The binder covers a mostly helical surface of an acyl carrier protein from Thermotogota, where isoleucines, a leucine and a glycine form a nonpolar patch bordered by charged side chains. It is a 67-residue minibinder that meets this surface with its helices 1 and 3. Nothing here is measured: the structures are predictions, and every change in binding is a computer model's judgment of them.

Target sequence: MRDLEIYEIVKGIIVKRMGVSASTVLPQSSLTEDIGADSLELVDLMMDLEEILGIRIENSELSDVETVRDVVNLIESKRRVSV

Starting binder sequence: SNDALADFIDEAFERAKNDGNLDEAIDALKEELEELEEEEDSEEDREDIKILESFIAFFEELKEDQQ

Structure prediction before any mutation:
């Protein structure tokens, strides 16, 4: 695995889409309650992450995602399990 | 400053998608990083710098994987 910080990439996409300050995005931040994403914005965030990272995120996986840490963990699991 | 970050990330993302040449995306991000480090010194700017550094590193790794 490369030494890249997936957390920082995810943070950057959140800043890009939501216009929030990078300092307000913490691993424990709720995407909906703290960052304030609605359902369409969540879809847009996940589409950006799919495109830049070359992964696919299923809708059933999104229902389990609440925090930034959840997103990072999901992405890391996808990059380790290439079939 | 965070407005500028969002614009730089969006531009780099579109260049990586549209022309498939990561060199220009990386160079543009590096130029903006240098300007940000030179002109900004707030806590928010330091977080923005970390994000830019991570995108540069990611695009450089992606470029290596494509060769």
């Amino acid at each position: 695995m490369r030494d890249l910080e997936i957390y920082e990439i995810v943070k950057g996409i959140i800043v890009k889409r939501m216009g929030v300050s990078a300092s307000t995005v913490l691993p424990q931040s709720s995407l909906t309650e703290d960052i304030g994403a609605d359902s369409l914005e969540l879809v847009d965030l996940m589409m950006d992450l799919e495109e830049i990272l070359g992964i696919r995120i299923e809708n059933s996986e999104l229902s389990d995602v609440e925090t930034v840490r959840d997103v990072v963990n999901l992405i890391e699991s996808k990059r380790r399990v290439s079939v | 400053s965070n407005d500028a970050l969002a614009d730089f990330i969006d531009e780099a993302f579109e260049r990586a998608k549209n022309d498939g040449n990561l060199d220009e995306a990386i160079d543009a991000l590096k130029e903006e990083l240098e300007e940000l480090e030179e002109e900004e010194d707030s806590e928010e700017d330091r977080e923005d710098i970390k994000i830019l550094e991570s995108f540069i590193a990611f695009f450089e790794e992606l470029k290596e994987d494509q060769q």

Each design is made from, and compared with, the working design, meaning the best so far. Edited residues always belong to the binder, and the residues they touch belong to the target.

Q: What happens with E44->I, E47->Y, S54->N and D65->Q? E44 grazes target S21 and S23, and E47 touches S23 and forms a salt bridge with K11 near the like-charged E8. S54 rests on E8, while D65 has no steady partner.

A: Predicted affinity is far lower, and the binder has no reliable placement. Larger side chains at 47 and 54 may crowd the target, but no edit is isolated.

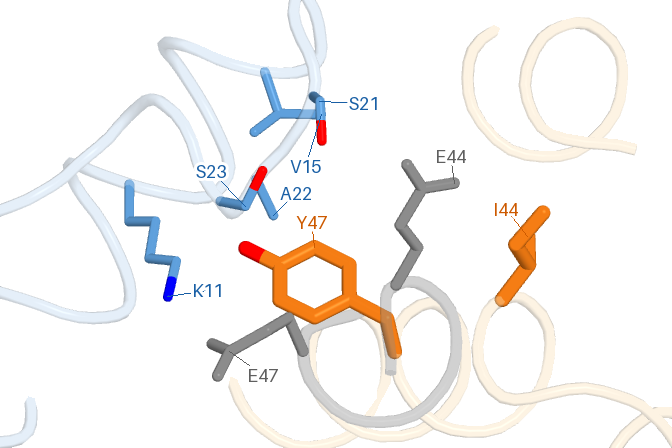
E47->Y and E44->I, with old side chains gray, new ones orange, and target residues including K11, S21 and S23 blue. Each close-up shows one of several predicted models, with close polar atoms joined by dashes; some don't hold up in repeat predictions, and the text doesn't count them.

Q: Binder S54 lies against target E8, and F58 against L4, I9, I52 and L53. How do S54->A and F58->L fare?

A: The modelled interaction gets stronger, and this becomes the working design. Both positions keep their partners, while binder F13 gains target I13 and binder K50 loses its salt bridge to E8. Helix-favoring alanine and the smaller leucine may let helix 3 settle more comfortably.

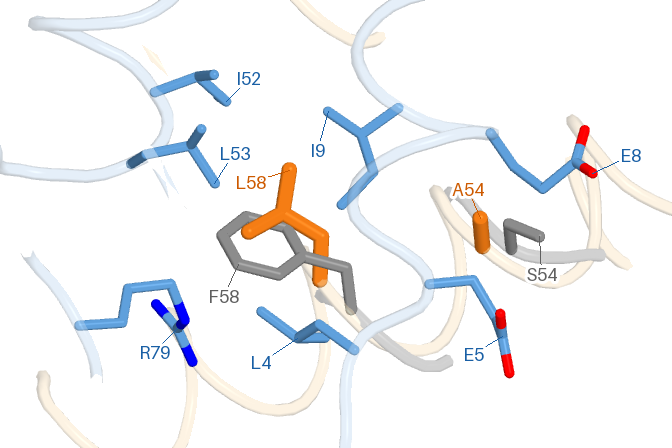
F58->L and S54->A beside target L4, E8, I9, I52 and L53.

Q: What follows from D10->E and F55->V, where D10 touches target K16 and F55 covers I9, G12 and I13?

A: This design is far inferior by the score, with no dependable pose. Target G12 has no side chain, so it probably leaves a hollow that a ring fills better than valine, though D10->E may contribute.

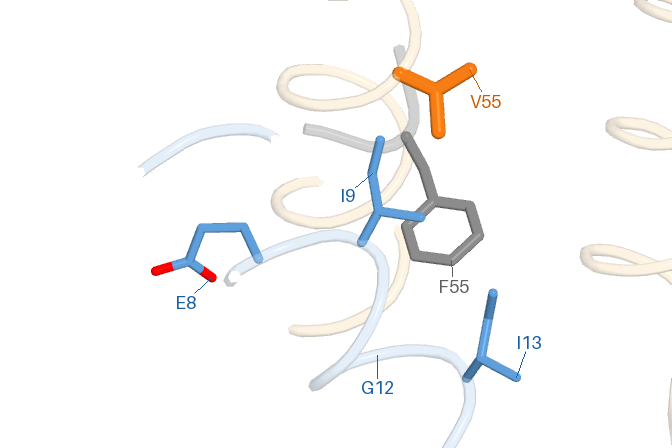
F55->V facing target I9, G12 and I13.

Q: How do I9->V, I51->V, A57->T and L62->Q compare? Binder I9 touches target G12 and K16, and I51 touches K11 and G12. A57 only brushes R2 and L4, as L62 does I52.

A: Predicted affinity is higher, and all four edits are carried forward. The valines keep their lysine contacts but leave G12, T57 rests on L4, and binder A54 gains target I9. Q62 hydrogen-bonds to the backbone of I52, plausibly a better use of this edge position, although the credit cannot be divided.

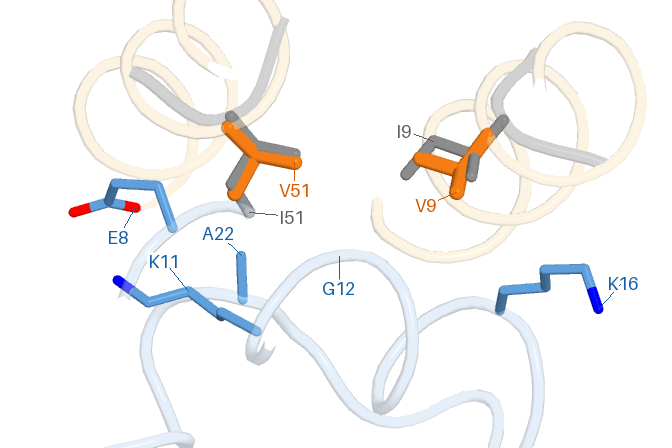
I51->V and I9->V near target K11, G12 and K16.

Q: Binder A6 sits on target V15, and A54 on E8 and I9. What do A6->V and A54->T do?

A: They are predicted to be very harmful, leaving the binding mode uncertain. Both add a branch close to the backbone, which suits helices less well and may overfill tight spaces.

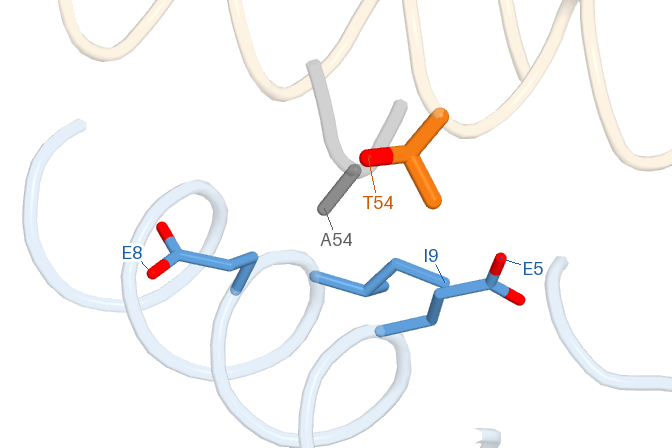
A54->T against target E5, E8 and I9.

Q: What about N2->P and K50->S? N2 hydrogen-bonds to the backbone of target G19 and touches S21, while K50 lies along E8.

A: Predicted affinity is about the same, so the working design stays. P2 keeps S21 without the hydrogen bond, and S50 hardly reaches E8. The lost contacts seem to matter little, unless the edits offset each other.

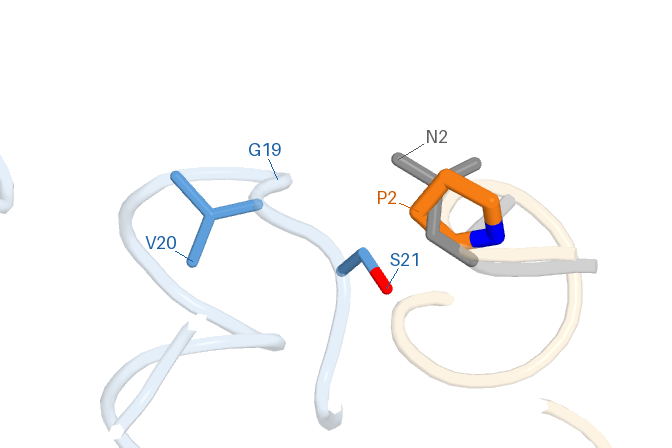
N2->P beside target G19, V20 and S21.

Q: Binder F13 spans target I13, K16, D48, E51 and I52, and L58 meets L4, I9, I52 and L53. What comes of F13->L with L58->F?

A: The modelled interaction gets weaker. L13 keeps only K16 and I52, F58 loses L4, and binder Q62 loses its hydrogen bond. Reduced coverage probably outweighs a new salt bridge from binder K17 to target E51.

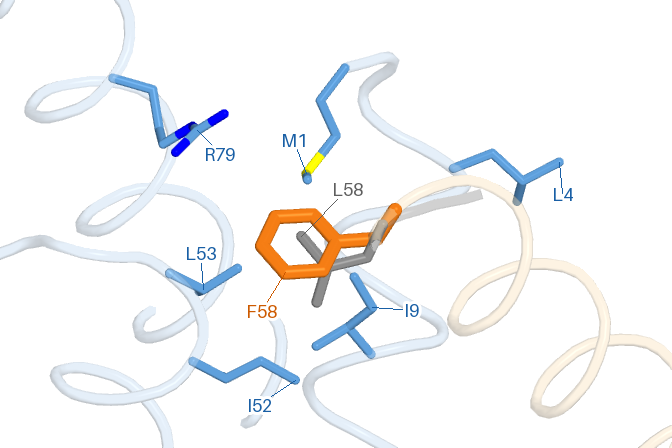
L58->F among target L4, I9, I52 and L53.

Q: How does a design with A6->R, E47->Y, V51->I and F59->I perform? A6 touches target V15, V51 touches K11, and F59 touches I52. E47 pairs with K11 and rests on A22 and S23.

A: By the score it is far inferior, and it cannot be placed with confidence. Bulk at 6 or 47 is a plausible cause, since earlier designs accommodate isoleucine at 51.

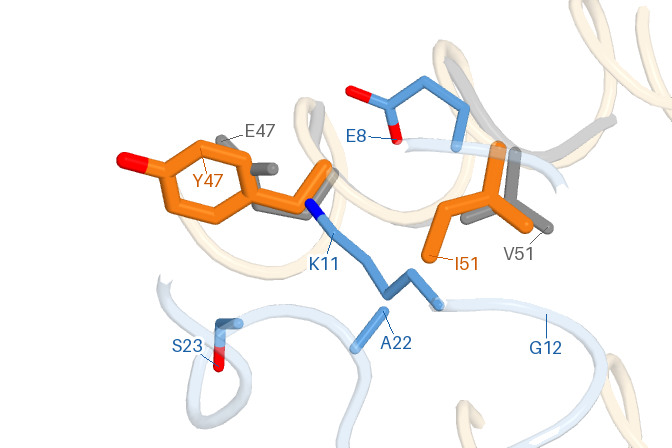
E47->Y and V51->I laid onto the earlier design's pose, near target K11, G12, A22 and S23.

Q: Binder K17 leans on target E51, while E47 contacts K11, A22 and S23. What is the effect of K17->R and E47->A?

A: Predicted affinity is much lower, with no trustworthy pose to explain it. Arginine may fit poorly at 17, or the salt bridge to K11 may matter in this particular design.

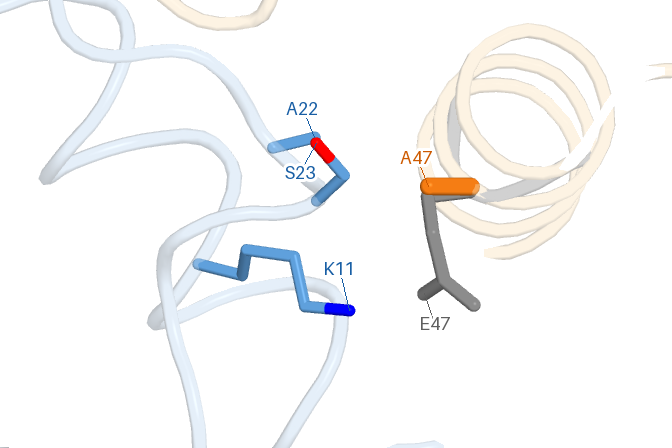
E47->A laid onto the earlier design's pose, beside target K11, A22 and S23.

Q: What if A6->V, at the contact with target V15, joins L58->V, at the contact with L4, I9, I52 and L53?

A: The modelled interaction gets much weaker, and no clear arrangement emerges. A second setback involving valine at 6 suggests limited room there, while valine at 58 may be too short for its patch.

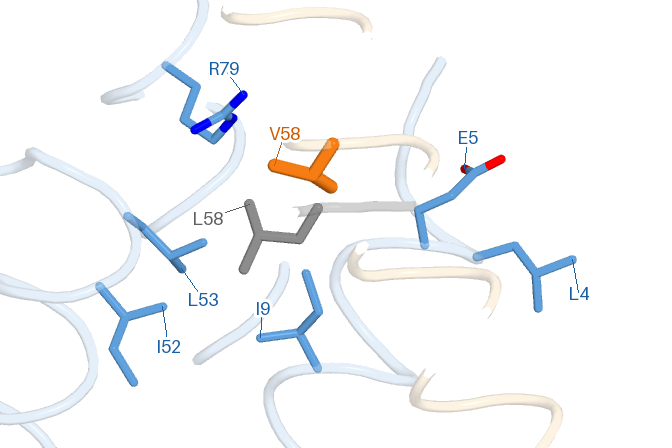
L58->V facing target L4, I9, I52 and L53.

Q: Binder D19 has no steady target contact, and K50 lies along target E8. How do D19->R and K50->S fare?

A: The pair is predicted to be helpful and enters the working design. R19 has no steady partner either, and S50 just grazes E8, but binder V9, K17 and L58 gain target G12, I52 and M1, respectively. Contacts at the edited sites do not explain the gain; a less negative binder may suit this acidic target.

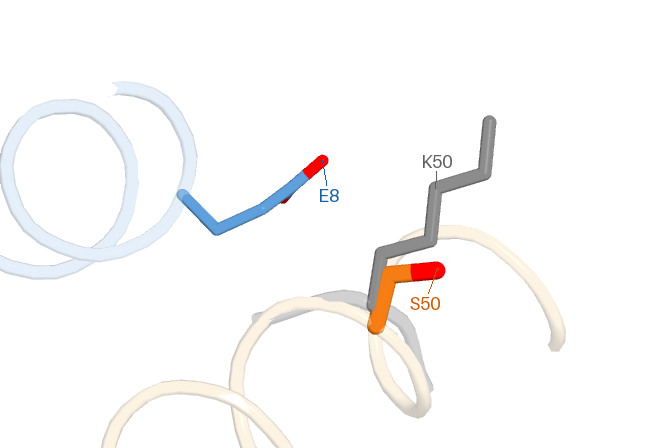
K50->S next to target E8.

Q: What results from V51->T, A54->Y, F55->M and E61->M? V51 touches target K11, A54 meets E8 and I9, F55 covers I9, G12, I13 and I52, and E61 touches M1 near the like-charged E5.

A: Predicted affinity is far lower, and the pose is unresolved. Tyrosine probably cannot fit alanine's space, and losing the ring at 55 may add to the cost.

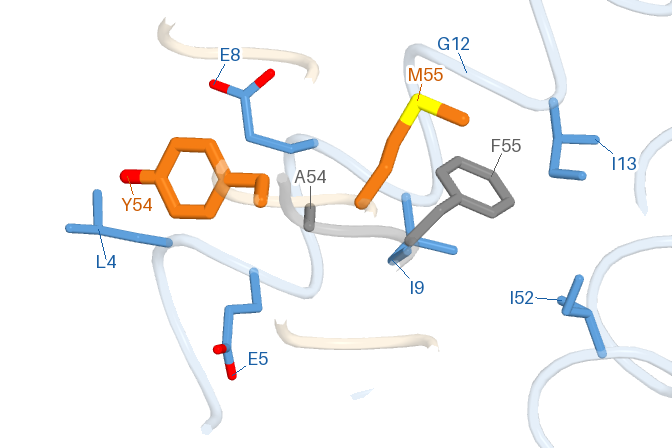
A54->Y and F55->M laid onto the earlier design's pose, against target E8, I9, G12 and I13.

Q: Binder L5 touches target V15, and F13 spans I13, K16, D48, E51 and I52, while N18 skims E51 and S50 skims E8. What do L5->V, F13->M, N18->R and S50->A bring?

A: The modelled interaction gets far weaker. A50 rests on E8, but V5 and R18 have no steady partners and M13 loses E51. Binder V9 and F55 also leave target G12, and binder K17 leaves I52, suggesting a loosening across both helices.

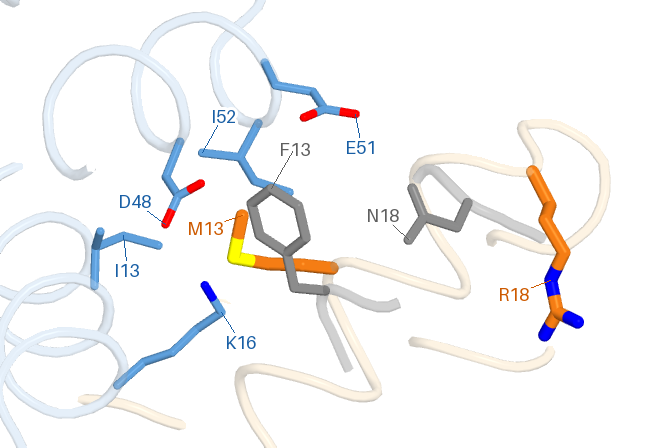
F13->M and N18->R near target I13, K16, D48, E51 and I52.

Q: How do E44->N, E47->R, F55->H and Q62->R turn out? E44 brushes target S21, E47 touches S23, F55 covers the patch around G12, and Q62 bonds to the backbone of I52.

A: Together they are predicted to be very harmful, with no convincing placement. Polar histidine on a nonpolar patch is one likely cause, though the other edits may share the blame.

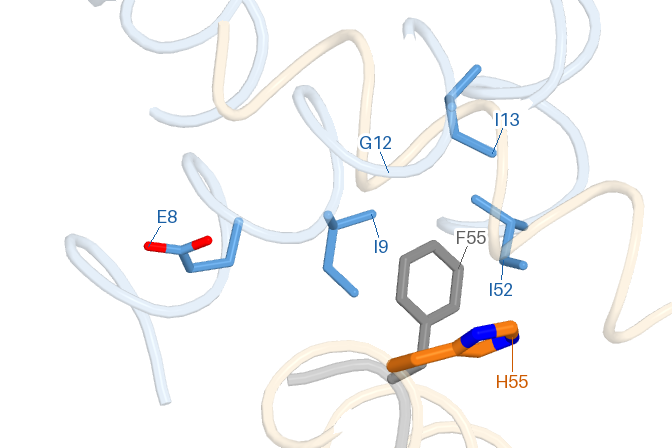
F55->H laid onto the earlier design's pose, facing target I9, G12, I13 and I52.

Q: What happens with D3->E, F13->L, L52->I and T57->R? D3 grazes target G19, F13 reaches from I13 and K16 to D48, E51 and I52, binder L52 has no steady partner, and T57 touches E5.

A: The design is inferior by the score. R57 keeps E5, positions 3 and 52 make no steady contact, and L13 misses E51. Binder A6 and K17 lose target V15 and I52, respectively. Both designs with leucine at 13 fall behind, hinting that this site prefers a broad ring.

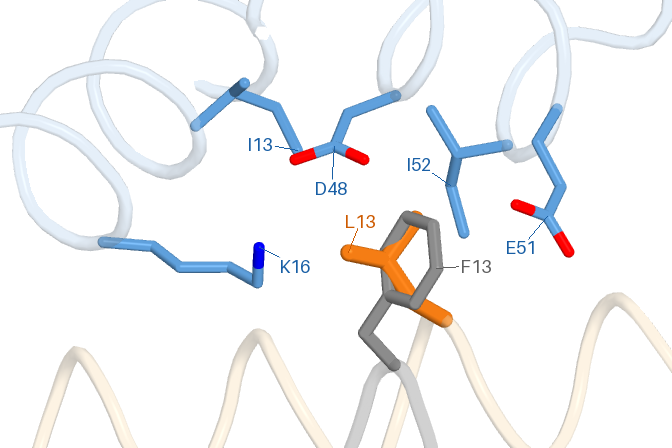
F13->L among target I13, K16, D48, E51 and I52.

Q: Binder S50 scarcely reaches target E8, and V51 rests on K11. What follows from S50->M and V51->L?

A: Predicted affinity is much lower, and the model settles on no pose. Position 50 accepts a long lysine in earlier designs, so leucine's shape at 51 is the likelier problem.

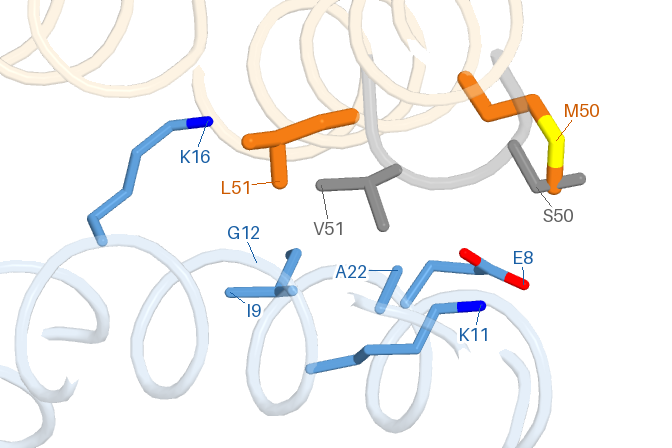
V51->L and S50->M near target E8, K11 and G12.

Q: What do S1->A and A6->G do, given that S1 has no steady partner and A6 sits on target V15?

A: The modelled interaction gets weaker. A1 stays free, G6 only brushes V15 and K16, and binder V9 and K17 lose target G12 and I52. Glycine probably costs both a useful methyl group and some helix stability.

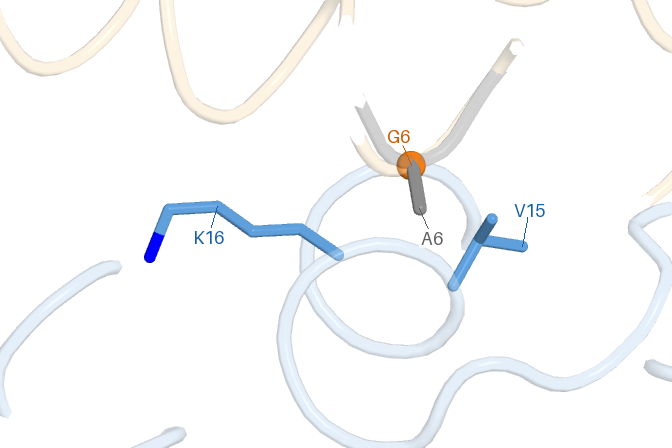
A6->G beside target V15 and K16.

Q: Binder F13 lies across target I13, K16, D48, E51 and I52, and E47 touches S23. How do F13->G and E47->F compare?

A: This design is far inferior by the score and lacks a reliable pose. Glycine presumably empties a central contact, while a ring at 47 may crowd the edge.

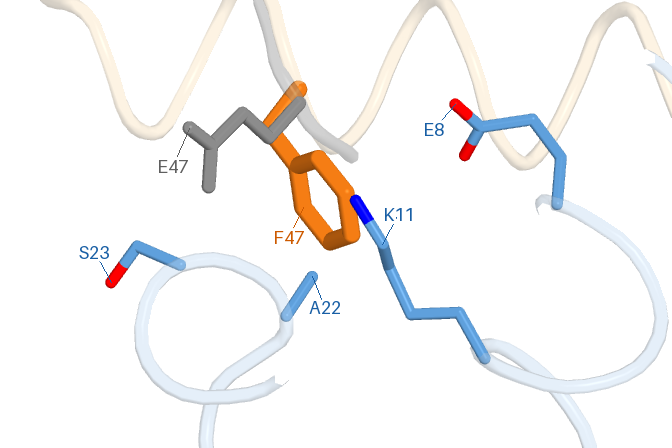
E47->F laid onto the earlier design's pose, near target K11, A22 and S23.

Q: What comes of N2->P with E47->A? In the working design, N2 has no steady partner and E47 touches only target S23.

A: Predicted affinity is higher, and both edits are kept. P2 rests on S21 and A47 on A22 and S23, although binder V9 loses target G12. Small alanine may fit closely here, and proline suits a helix start. Neither edit brings a gain in its earlier pairing, so context probably matters: here E47 has no salt bridge to lose, and binder K17 is retained.

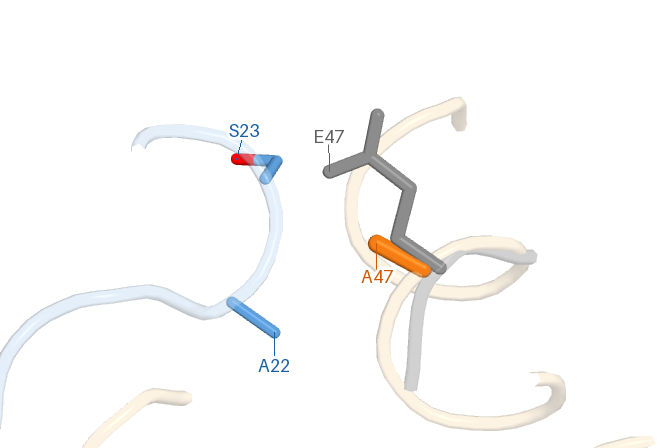
E47->A beside target A22 and S23.

That design is the best overall, far superior to the start by the score, and its interface is confidently predicted. It carries N2->P, I9->V, D19->R, E47->A, K50->S, I51->V, S54->A, A57->T, F58->L and L62->Q.

Final binder sequence: SPDALADFVDEAFERAKNRGNLDEAIDALKEELEELEEEEDSEEDRADISVLEAFITLFEEQKEDQQ

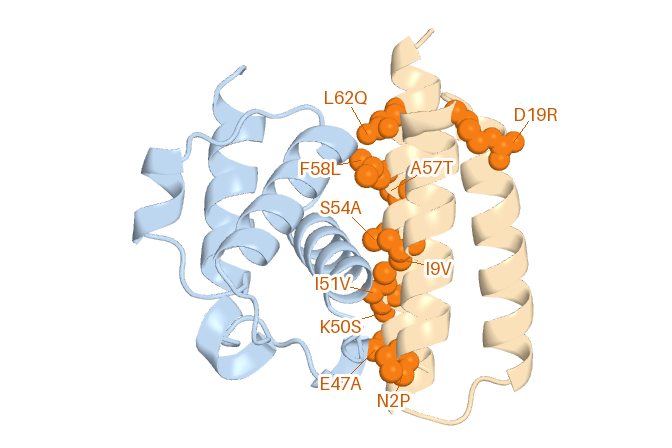
The whole final complex, with the target pale blue, the binder pale orange, and side chains that differ from the start as orange spheres.

The predictions favor a binder with two central aromatic rings: F13 between target I13, K16, D48, E51 and I52, and F55 over target I9, G12 and I13. Binder L58 and F59 extend this nonpolar cover to target L53 and I52. Compact side chains suit the close approaches, with alanine at binder positions 6, 47 and 54 and valine at 9 and 51, while binder P2 and L5 rest on target S21 and V15.

At the rim, the favored design uses polar residues. Binder D10 forms a salt bridge with target K16, binder K17 lies along target E51 and I52, and binder E44 and Q62 hydrogen-bond to target S21 and the I52 backbone.

Because edits always come in groups, each preference is an inference. On that footing, the predictions favor avoiding replacement of the phenylalanines at binder positions 13 and 55, aromatic residues or arginine at 47, larger side chains at 6 and 54, glycine at 6, leucine or threonine at 51, and a side chain as short as valine at 58.